Student: The target is the glycine cleavage system H protein from Pentapetalae, possibly one domain of it.

Target sequence: MALRLFASRAASRLGISLLPRSYATVVGDLKYTDSHEWVKVEGNSATIGITDHAQEHLGDVVYVELPEEGAAVSQGTAFGAVESVKASSDVNSPISGTVTEVNNEVGDSPGLVNSSPYEKGWIIKVDLSSSDELNSLMDADKYSKFCEEEDAKH

Starting nanobody, with each chain numbered straight through: QVQLQESGGGLVQAGGSLRLSCTYSGQGFTIPPVGWFRQAPGKERETVATIQMKSGATQYADAVKGRFTISRDNAKDTVYLEMNSLKPEDTAVYYCASVIKRAGARVQMNWGQGTQVTVSS

A model of the two together, with the target as the first chain:
């Protein structure tokens, strides 16, 4: 969050109350989808979750549908779901591969998706079948612009 | 399909106690209720307490921590909400809910009918 990152010096004192609107956090070293999933790649292992923007728009998450270890996932295809008081959302995989870990802590405490979307709220880890698929995903800057444009439609 | 029936609501004076019950039944694949929720007039429905289906782990809204307790009795297919030290701001319709998934459909919340809790000063 570079709190300073965005509060441009020129605007911070005049038209902007302290924290006049809540900006969803975007982490710089991740890749993102237009359906609001993130992926972090470490070697051939990819960790997947939903973004701060997604959890904020969903509200209180009360259930997370988790896949089984060993399941195959495909880029753009749902592997699970997040259910909140207000809405349900599929969780689509940013990449293709085989599920190696499932976050049972999120199954036990779905609210971790809300409170810690990028750390404790991860959903699955995947052994990648193709790193080339990462090239089609958004980086943090592009994703931030996508969210701004999406929110502006309201 | 999955049927949820809340009971135990009513009128109680501030500082009083109530116990809500949510009995669930269904055909085939039934997921037990995931929690209790409430909606006061003019407000959005909010989470009160949740109980994880597998581990039994519980979570509570800050406003009810220390006063409310969620529990489950699998032998009776019932989820409870013990409400103590009730306050007028706890006045709402209380719902239990479960999660269902139909073939070819998204996971959806399945809501009960609700039971009114009114806390008078």
């Amino acid at each position: 969050m570079a709190l300073r990152l965005f509060a441009s010096r020129a605007a911070s004192r005049l038209g902007i109350s302290l924290l006049p609107r809540s900006y969803a956090t975007v982490v710089g070293d991740l890749k993102y989808t237009d359906s609001h999933e993130w992926v972090k790649v470490e070697g051939n292992s990819a960790t997947i979750g939903i973004t701060d923007h997604a959890q904020e728009h969903l509200g209180d998450v009360v259930y997370v549908e988790l896949p089984e270890e060993g399941a195959a996932v495909s880029q753009g295809t749902a592997f699970g779901a997040v259910e909140s008081v207000k809405a349900s959302s599929d969780v689509n995989s940013p990449i293709s591969g085989t599920v190696t870990e499932v976050n049972n802590e999120v199954g036990d405490s779905p609210g971790l998706v809300n409170s810690s979307p990028y750390e404790k709220g991860w959903i699955i880890k995947v052994d990648l079948s193709s790193s080339d698929e990462l090239n089609s995903l958004m980086d943090a800057d592009k994703y931030s612009k996508f969210c701004e444009e999406e929110d502006a439609k309201h | 399909q999955v049927q949820l029936q809340e009971s135990g609501g009513g009128l109680v004076q501030a500082g009083g106690s109530l116990r809500l019950s949510c009995t669930y039944s269904g055909q085939g694949f039934t997921i037990p209720p995931v929690g209790w929720f409430r909606q006061a007039p003019g407000k959005e429905r909010e989470t009160v307490a949740t109980i994880q289906m597998k581990s039994g782990a519980t979570q509570y809204a800050d406003a009810v921590k220390g006063r409310f307790t969620i529990s489950r009795d699998n032998a009776k297919d019932t989820v409870y909400l013990e409400m103590n030290s009730l306050k007028p701001e706890d006045t709402a319709v209380y719902y239990c809910a479960s999660v269902i998934k139909r073939a070819g459909a998204r996971v959806q919340m399945n809501w009960g009918q609700g039971t009114q809790v009114t806390v008078s000063s």

Everything said here about structure or effect is a model's prediction, and none of it has been measured. The starting nanobody is the first reference. The first variant has two changes in the third CDR loop, R to T at position 106 and Q to R at position 108. What do they do together?

Tutor: The pair is predicted to be neutral, so the reference stays as it is. There is no trustworthy placement of either binder on the target, so no contact can be compared. One change removes a positive charge and the other adds one, which leaves the loop's net charge the same. That may be part of why little shifts, but it is only an inference.

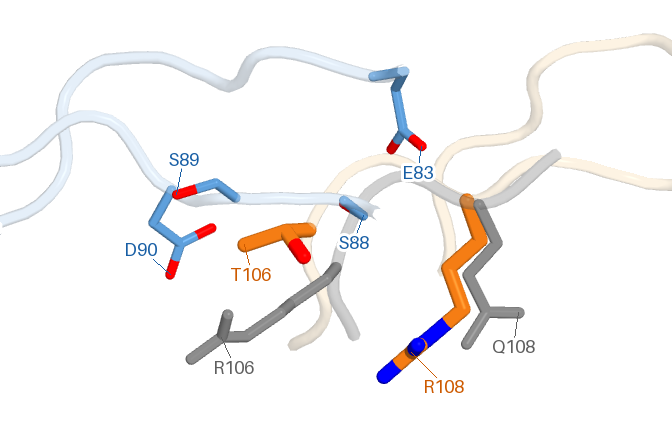
R to T at position 106 and Q to R at position 108, with old side chains gray, new ones orange, and target residues E83, S88, S89 and D90 blue. Throughout, dashed lines are the polar contacts of just the one model drawn; a bond that most other predictions lack is treated as absent in the text.

Student: The next variant spreads three changes over the three CDR loops: V to I at position 34 in the first, A to H at position 57 in the second, and M to K at position 109 in the third. How does it fare?

Tutor: It is predicted to be deleterious, and the reference is kept. The model still finds no dependable pose, so the contacts can't say which change does the harm. The mildest swap is V to I, which adds a little nonpolar bulk. The other two change character more: H is larger and more polar than A, and K puts a charge where M was nonpolar. The loss belongs to the group until something separates them.

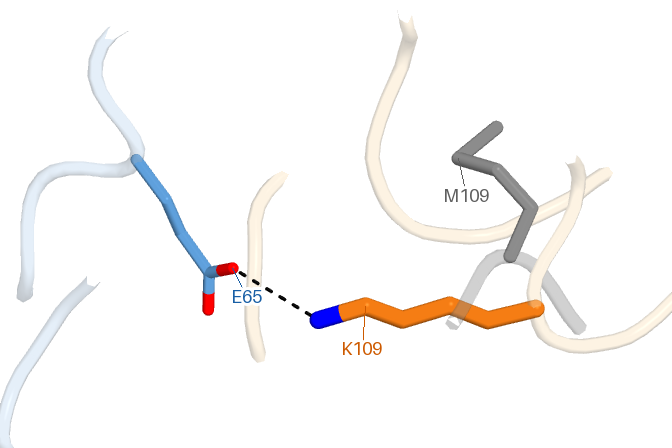
M to K at position 109, with the old binder laid onto the new pose and target residue E65 drawn.

Student: Position 109 comes up again, this time alone: M to F. Both side chains are nonpolar. What happens?

Tutor: The modelled interface deteriorates, and the variant is set aside. As a single change, it does isolate the position: F is computed to be a poorer choice than M here. No reliable contacts exist to explain it. Since both residues are nonpolar, the difference may lie in shape, with a stiff aromatic ring replacing a flexible chain.

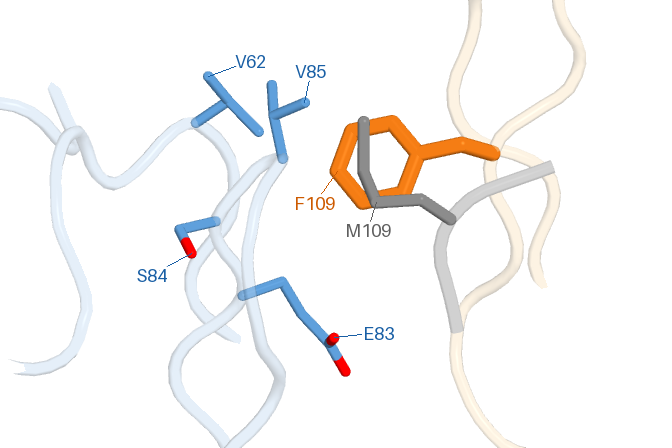
M to F at position 109, with target residues V62, E83, S84 and V85 drawn.

Student: Now a single change in the second CDR loop, S to F at position 55. Is the large ring useful there?

Tutor: The predicted effect is negative, so S55 remains. Again the binder's placement is too uncertain to list contacts. The change swaps a small side chain that can hydrogen-bond for a large one that can't, and either the added size or the lost polarity could plausibly be at fault.

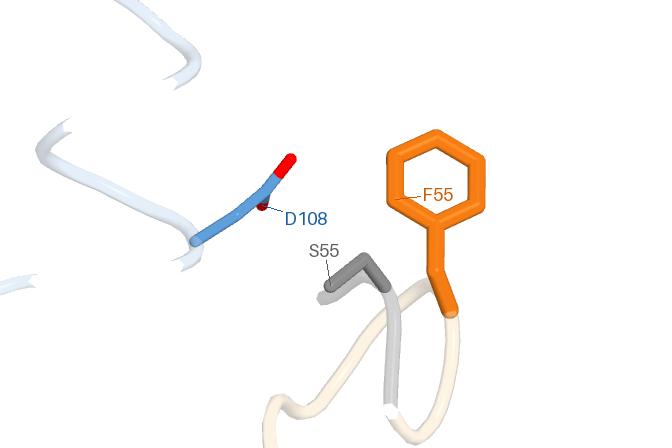
S to F at position 55, with target residue D108 drawn.

Student: The same loop is changed in another way, with M to L at position 53 and S to D at position 55. D is at least polar. Does that work?

Tutor: This variant is computed to be unfavorable too, and the reference doesn't move. D keeps the polarity but brings a negative charge, while M to L is a modest nonpolar exchange. With no settled pose and two changes made together, the cause can't be assigned to either.

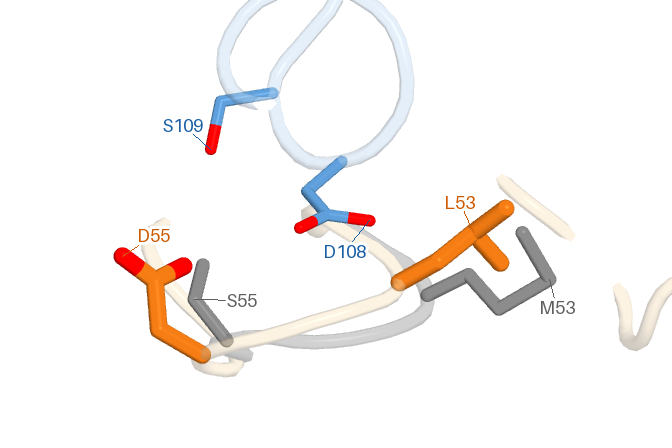
S to D at position 55 and M to L at position 53, with the old binder laid onto the new pose and target residues D108 and S109 drawn.

Student: Back in the third CDR loop, the next variant has K to R at position 101 and Q to E at position 108. What is the result?

Tutor: The pair is predicted to be beneficial, and this variant becomes the reference. It also has a pose with contacts that can be read. R101 forms a salt bridge with the target's E65, and the backbone of E108 hydrogen-bonds to the target's E83. A positive side chain opposite an acidic residue is sound chemistry, and R101 is a likely contributor. The bond at 108 comes from the backbone, so it doesn't show why an E side chain would help. The old contacts are unknown, and the credit stays shared.

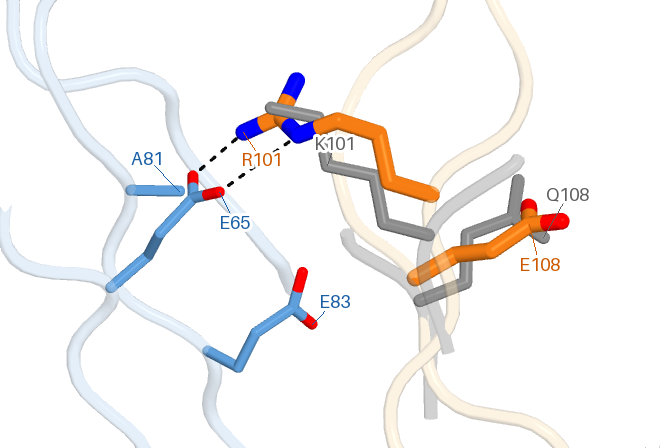
K to R at position 101 and Q to E at position 108, with target residues E65, A81 and E83 drawn.

Student: From that new reference, a single change: R to D at position 101. How much does it matter?

Tutor: A great deal: the change is predicted to be strongly deleterious, and R101 stays. In the reference, R101 pairs with the target's E65. In the variant the model no longer places the binder with any confidence. D reverses the charge, so two acidic side chains would probably repel each other where a salt bridge had been.

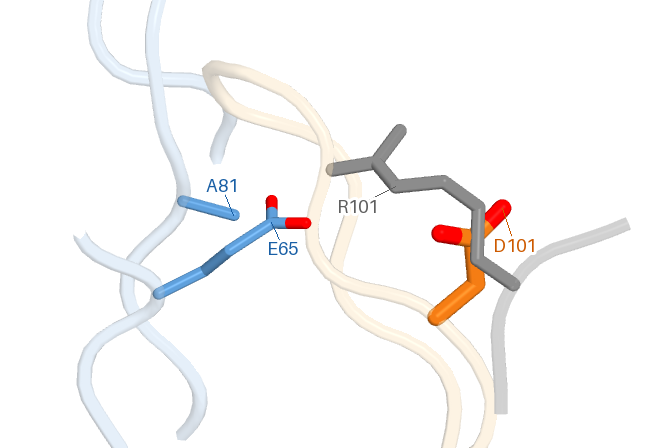
R to D at position 101, with the variant laid onto the earlier pose and target residues E65 and A81 drawn.

Student: The next variant changes the same position to G, together with S to N at position 55. What do the predictions say?

Tutor: The modelled interface deteriorates sharply, and the reference is kept. It loses a readable pose, along with two links: the salt bridge from R101 to E65, and a hydrogen bond from S55 to the target's D108. G has no side chain with which to replace the R, which probably costs a good deal. N can still hydrogen-bond but is larger than S, and its share of the loss can't be separated.

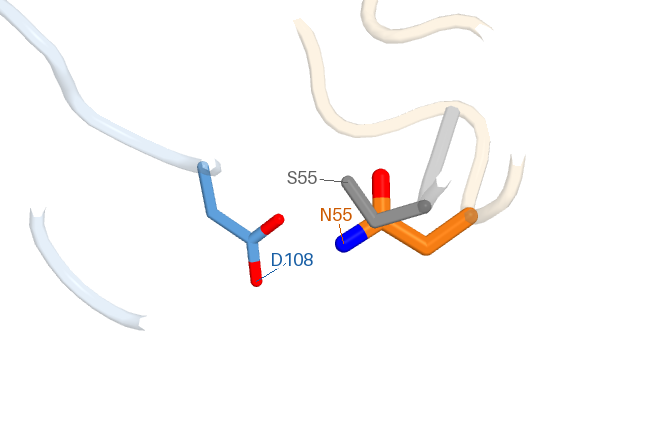
S to N at position 55, with the variant laid onto the earlier pose and target residue D108 drawn.

Student: Position 55 changes again, S to H, now with E to N at position 108. What is the outcome?

Tutor: It is predicted to be deleterious, though the drop is less severe than the last one. The reference stands. Before the change, S55 hydrogen-bonds to D108 and the backbone of E108 bonds to E83; afterwards neither can be read with confidence. H is much bulkier than S, which may disturb a spot where a small polar group fits. N at 108 also removes a negative charge, and nothing here divides the blame.

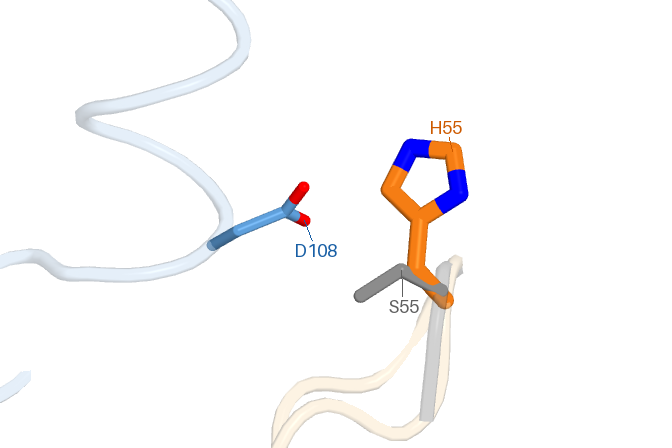
S to H at position 55, with target residue D108 drawn.

Student: Three changes come next: S to L at position 55, V to I at position 99 and R to S at position 106. The last two sit in the third CDR loop. Where does this land?

Tutor: The predicted effect is strongly negative, and none of the three is kept. In the reference, S55 bonds to D108, V99 rests against the target's Y63, and the side chain of R106 hydrogen-bonds to the backbone of S88. The variant has no dependable pose. L can't form the hydrogen bond that S made, so that loss is a reasonable suspect, but the three changes remain entangled.

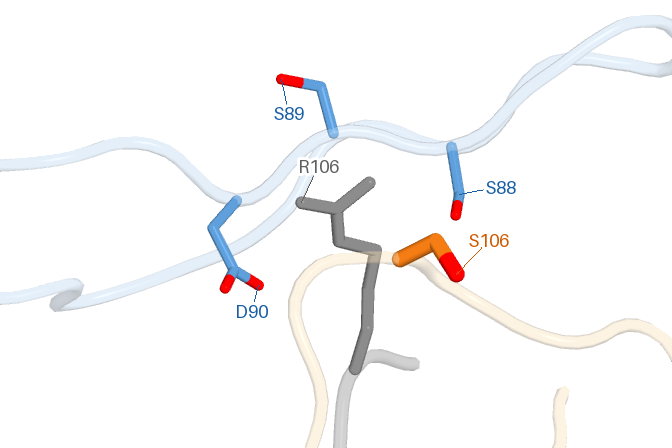
R to S at position 106, with the variant laid onto the earlier pose and target residues S88, S89 and D90 drawn.

Student: Now a single change, V to M at position 107 in the third CDR loop. Does the longer side chain help?

Tutor: Yes, it is computed to be favorable, and the M107 variant becomes the reference. V107 touched A81 and E83 on the target. M107 reaches those two and also Y63 and E65, while its backbone hydrogen-bonds to S88. Elsewhere, the side chain of Q52 now bonds to the backbone of V62, and V99 gains contact with E83. The likely reason is that a longer, flexible nonpolar chain covers more of the surface.

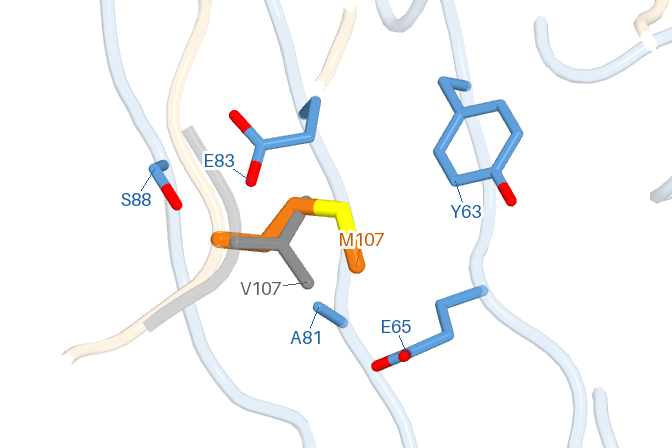
V to M at position 107, with target residues Y63, E65, A81, E83 and S88 drawn.

Student: Starting from M107, the next variant has M to K at that position and A to L at position 103, nearby in the same loop. What follows?

Tutor: The pair is predicted to be strongly deleterious, so M107 and A103 are retained. M107 had broad contact with Y63, E65, A81 and E83, whereas A103 had no lasting contact with the target. The variant's pose is unreliable. K gives up some nonpolar character, but its positive charge ought to suit E65 and E83, so the contacts alone don't account for so large a drop.

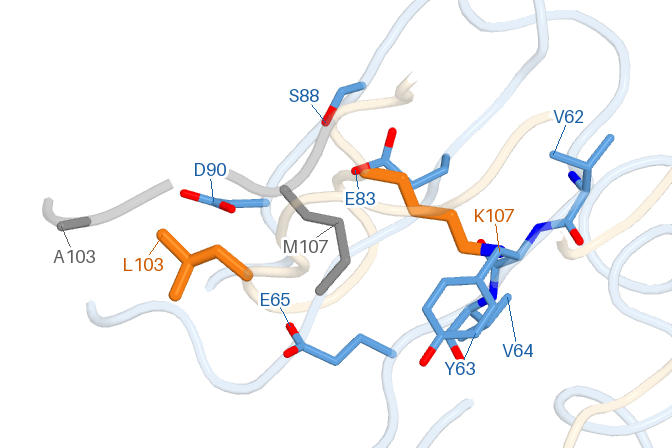
M to K at position 107 and A to L at position 103, with the variant laid onto the earlier pose and target residues V62, Y63, V64, E65, E83, S88 and D90 drawn.

Student: Another variant changes three neighbors: R to K at position 106, M to F at position 107 and E to D at position 108. Two of those keep their charge. Is it tolerated?

Tutor: No, the modelled interface deteriorates badly, and the reference is unchanged. R106 had bonded to the backbone of S88, M107 had its wide contact, and the backbone of E108 had bonded to E83. None of this can be confirmed in the variant. F may follow the surface less easily than flexible M, but that is a guess within a group of three.

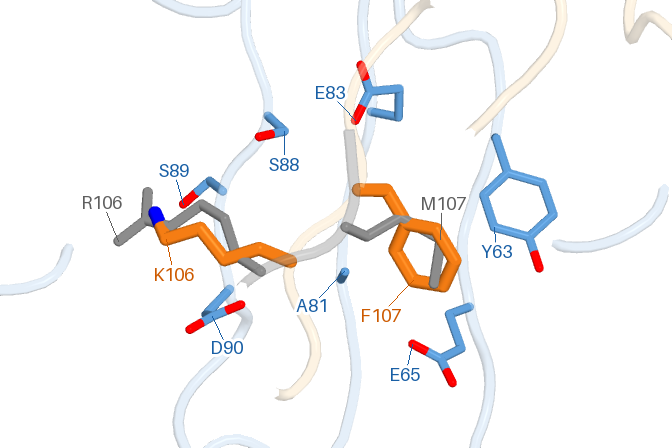
M to F at position 107 and R to K at position 106, with target residues Y63, E65, A81, E83, S88, S89 and D90 drawn.

Student: The next three are V to P at position 34, K to R at position 54 and V to F at position 99, one in each CDR loop. What is predicted?

Tutor: A strongly negative effect, so the reference still holds. V34 grazed Y63 and K54 came only slightly within reach of E68, while V99 sat firmly against Y63 and E83. V99 therefore had the most contact to lose, and the much larger F may not fit in its place. P at 34 could also disturb its loop, so the group can't be untangled.

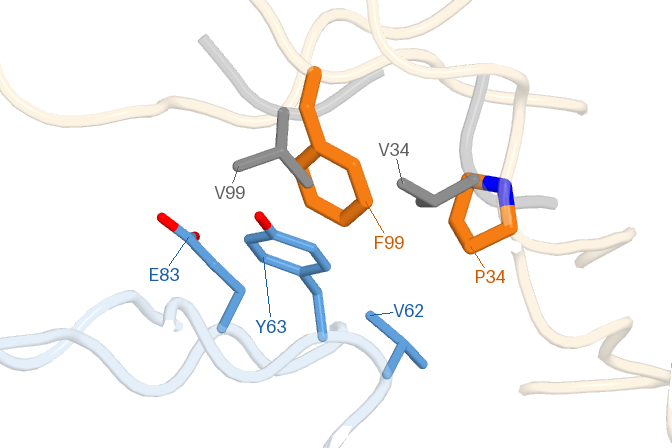
V to F at position 99 and V to P at position 34, with target residues V62, Y63 and E83 drawn.

Student: This variant repeats A to L at position 103 and M to K at position 107, and adds P to A at position 33 in the first CDR loop. Does the addition alter anything?

Tutor: It does: the trio is predicted to be beneficial and becomes the reference. Without P33A, the same pair was strongly unfavorable against the same reference, so P33A makes the difference in this setting. P33 had no lasting target contact, while A33 rests against Y63, joined there by P32. T47 gains a hydrogen bond to D60, and the side chain of Q59 trades its bond to S109 for one to the backbone of G111. R45 loses its contact with V85, and K107 now only grazes E83 and S88. Perhaps the smaller A lets the first loop sit closer to Y63.

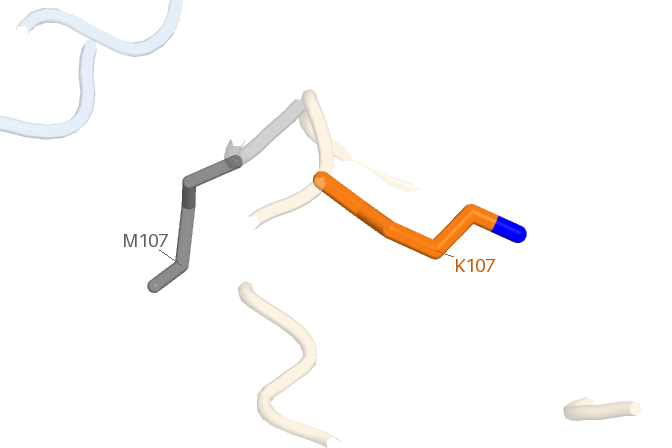
M to K at position 107, with the old binder laid onto the new pose and no target residue close enough to draw.

Student: From there, Q to M at position 52 in the second CDR loop is combined with R to P at position 106 in the third. What happens?

Tutor: The variant is computed to be highly unfavorable, and Q52 and R106 stay. The side chain of Q52 hydrogen-bonds to the backbone of V62 and lies against D108 and P110. R106 touches A81 and forms a salt bridge with D90. With the changes, the model loses confidence in the pose. The new side chains are nonpolar and can't replace those polar links, which probably matters, though the split between them is unknown.

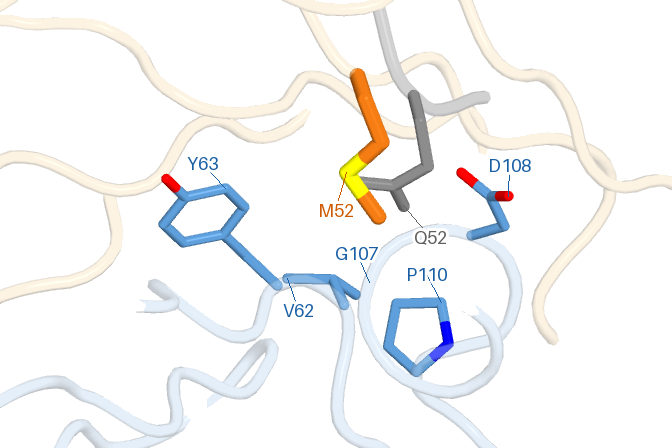
Q to M at position 52, with target residues V62, Y63, G107, D108 and P110 drawn.

Student: One more variant: V to M at position 34 and R to P at position 102. What do the predictions give?

Tutor: The predicted effect is positive, and the variant becomes the reference. Neither position has lasting target contact before or after, so the contacts don't directly explain the gain. Elsewhere, K107 and S88 gain a hydrogen bond between their backbones, while R106 loses its salt bridge with D90. Any benefit may be indirect, through the shape of the loops, and it can't be credited to one change.

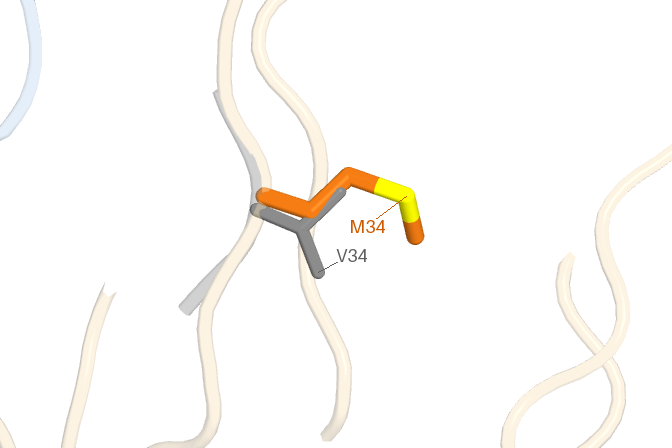
V to M at position 34, with no target residue close enough to draw.

Student: Which design is the overall best, and how does it compare with the start?

Tutor: That last variant is. It is predicted to be far better than the starting nanobody, and its modelled interface is confident. It carries P33A, V34M, K101R, R102P, A103L, V107K and Q108E.

Final sequence: QVQLQESGGGLVQAGGSLRLSCTYSGQGFTIPAMGWFRQAPGKERETVATIQMKSGATQYADAVKGRFTISRDNAKDTVYLEMNSLKPEDTAVYYCASVIRPLGARKEMNWGQGTQVTVSS

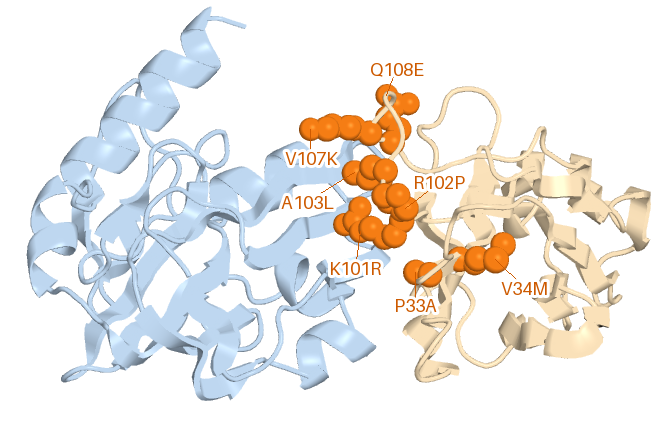
The whole final complex, with the target pale blue, the binder pale orange, and the side chains that differ from the start shown as orange spheres.

Student: What, then, does this target want from a binder?

Tutor: The predictions favor a positive charge facing its acidic patch. R101 ends up in salt bridges with both E65 and E83, and D there, tested alone, is strongly unfavorable. G also appears in a failing pair.

Around that patch, they favor modest nonpolar side chains. A33 and P32 rest against Y63, V99 against Y63 and E83, and M109 against V62 and S84. F at 109 is worse on its own, and K there belongs to a losing group. At 99, both I and F appear only in losing groups, so V is the safer choice, without proof that either replacement is to blame.

Near D108 to G111, small or polar side chains do well. S55 bonds to D108, Q52 to the backbone of V62, and Q59 to the backbone of G111. At 55, F fails alone, while D, N, H and L all fail in company. D would also set a negative charge near D108, which is best avoided. M at 52 was tried only alongside P at 106, so the case for Q there is suggestive.

Position 107 depends on its surroundings. M beats V in a direct test, yet K is accepted once A33 is present, and its backbone then bonds to S88. So a verdict on one residue may not survive a change elsewhere, and a failed change can merit another trial in a new setting.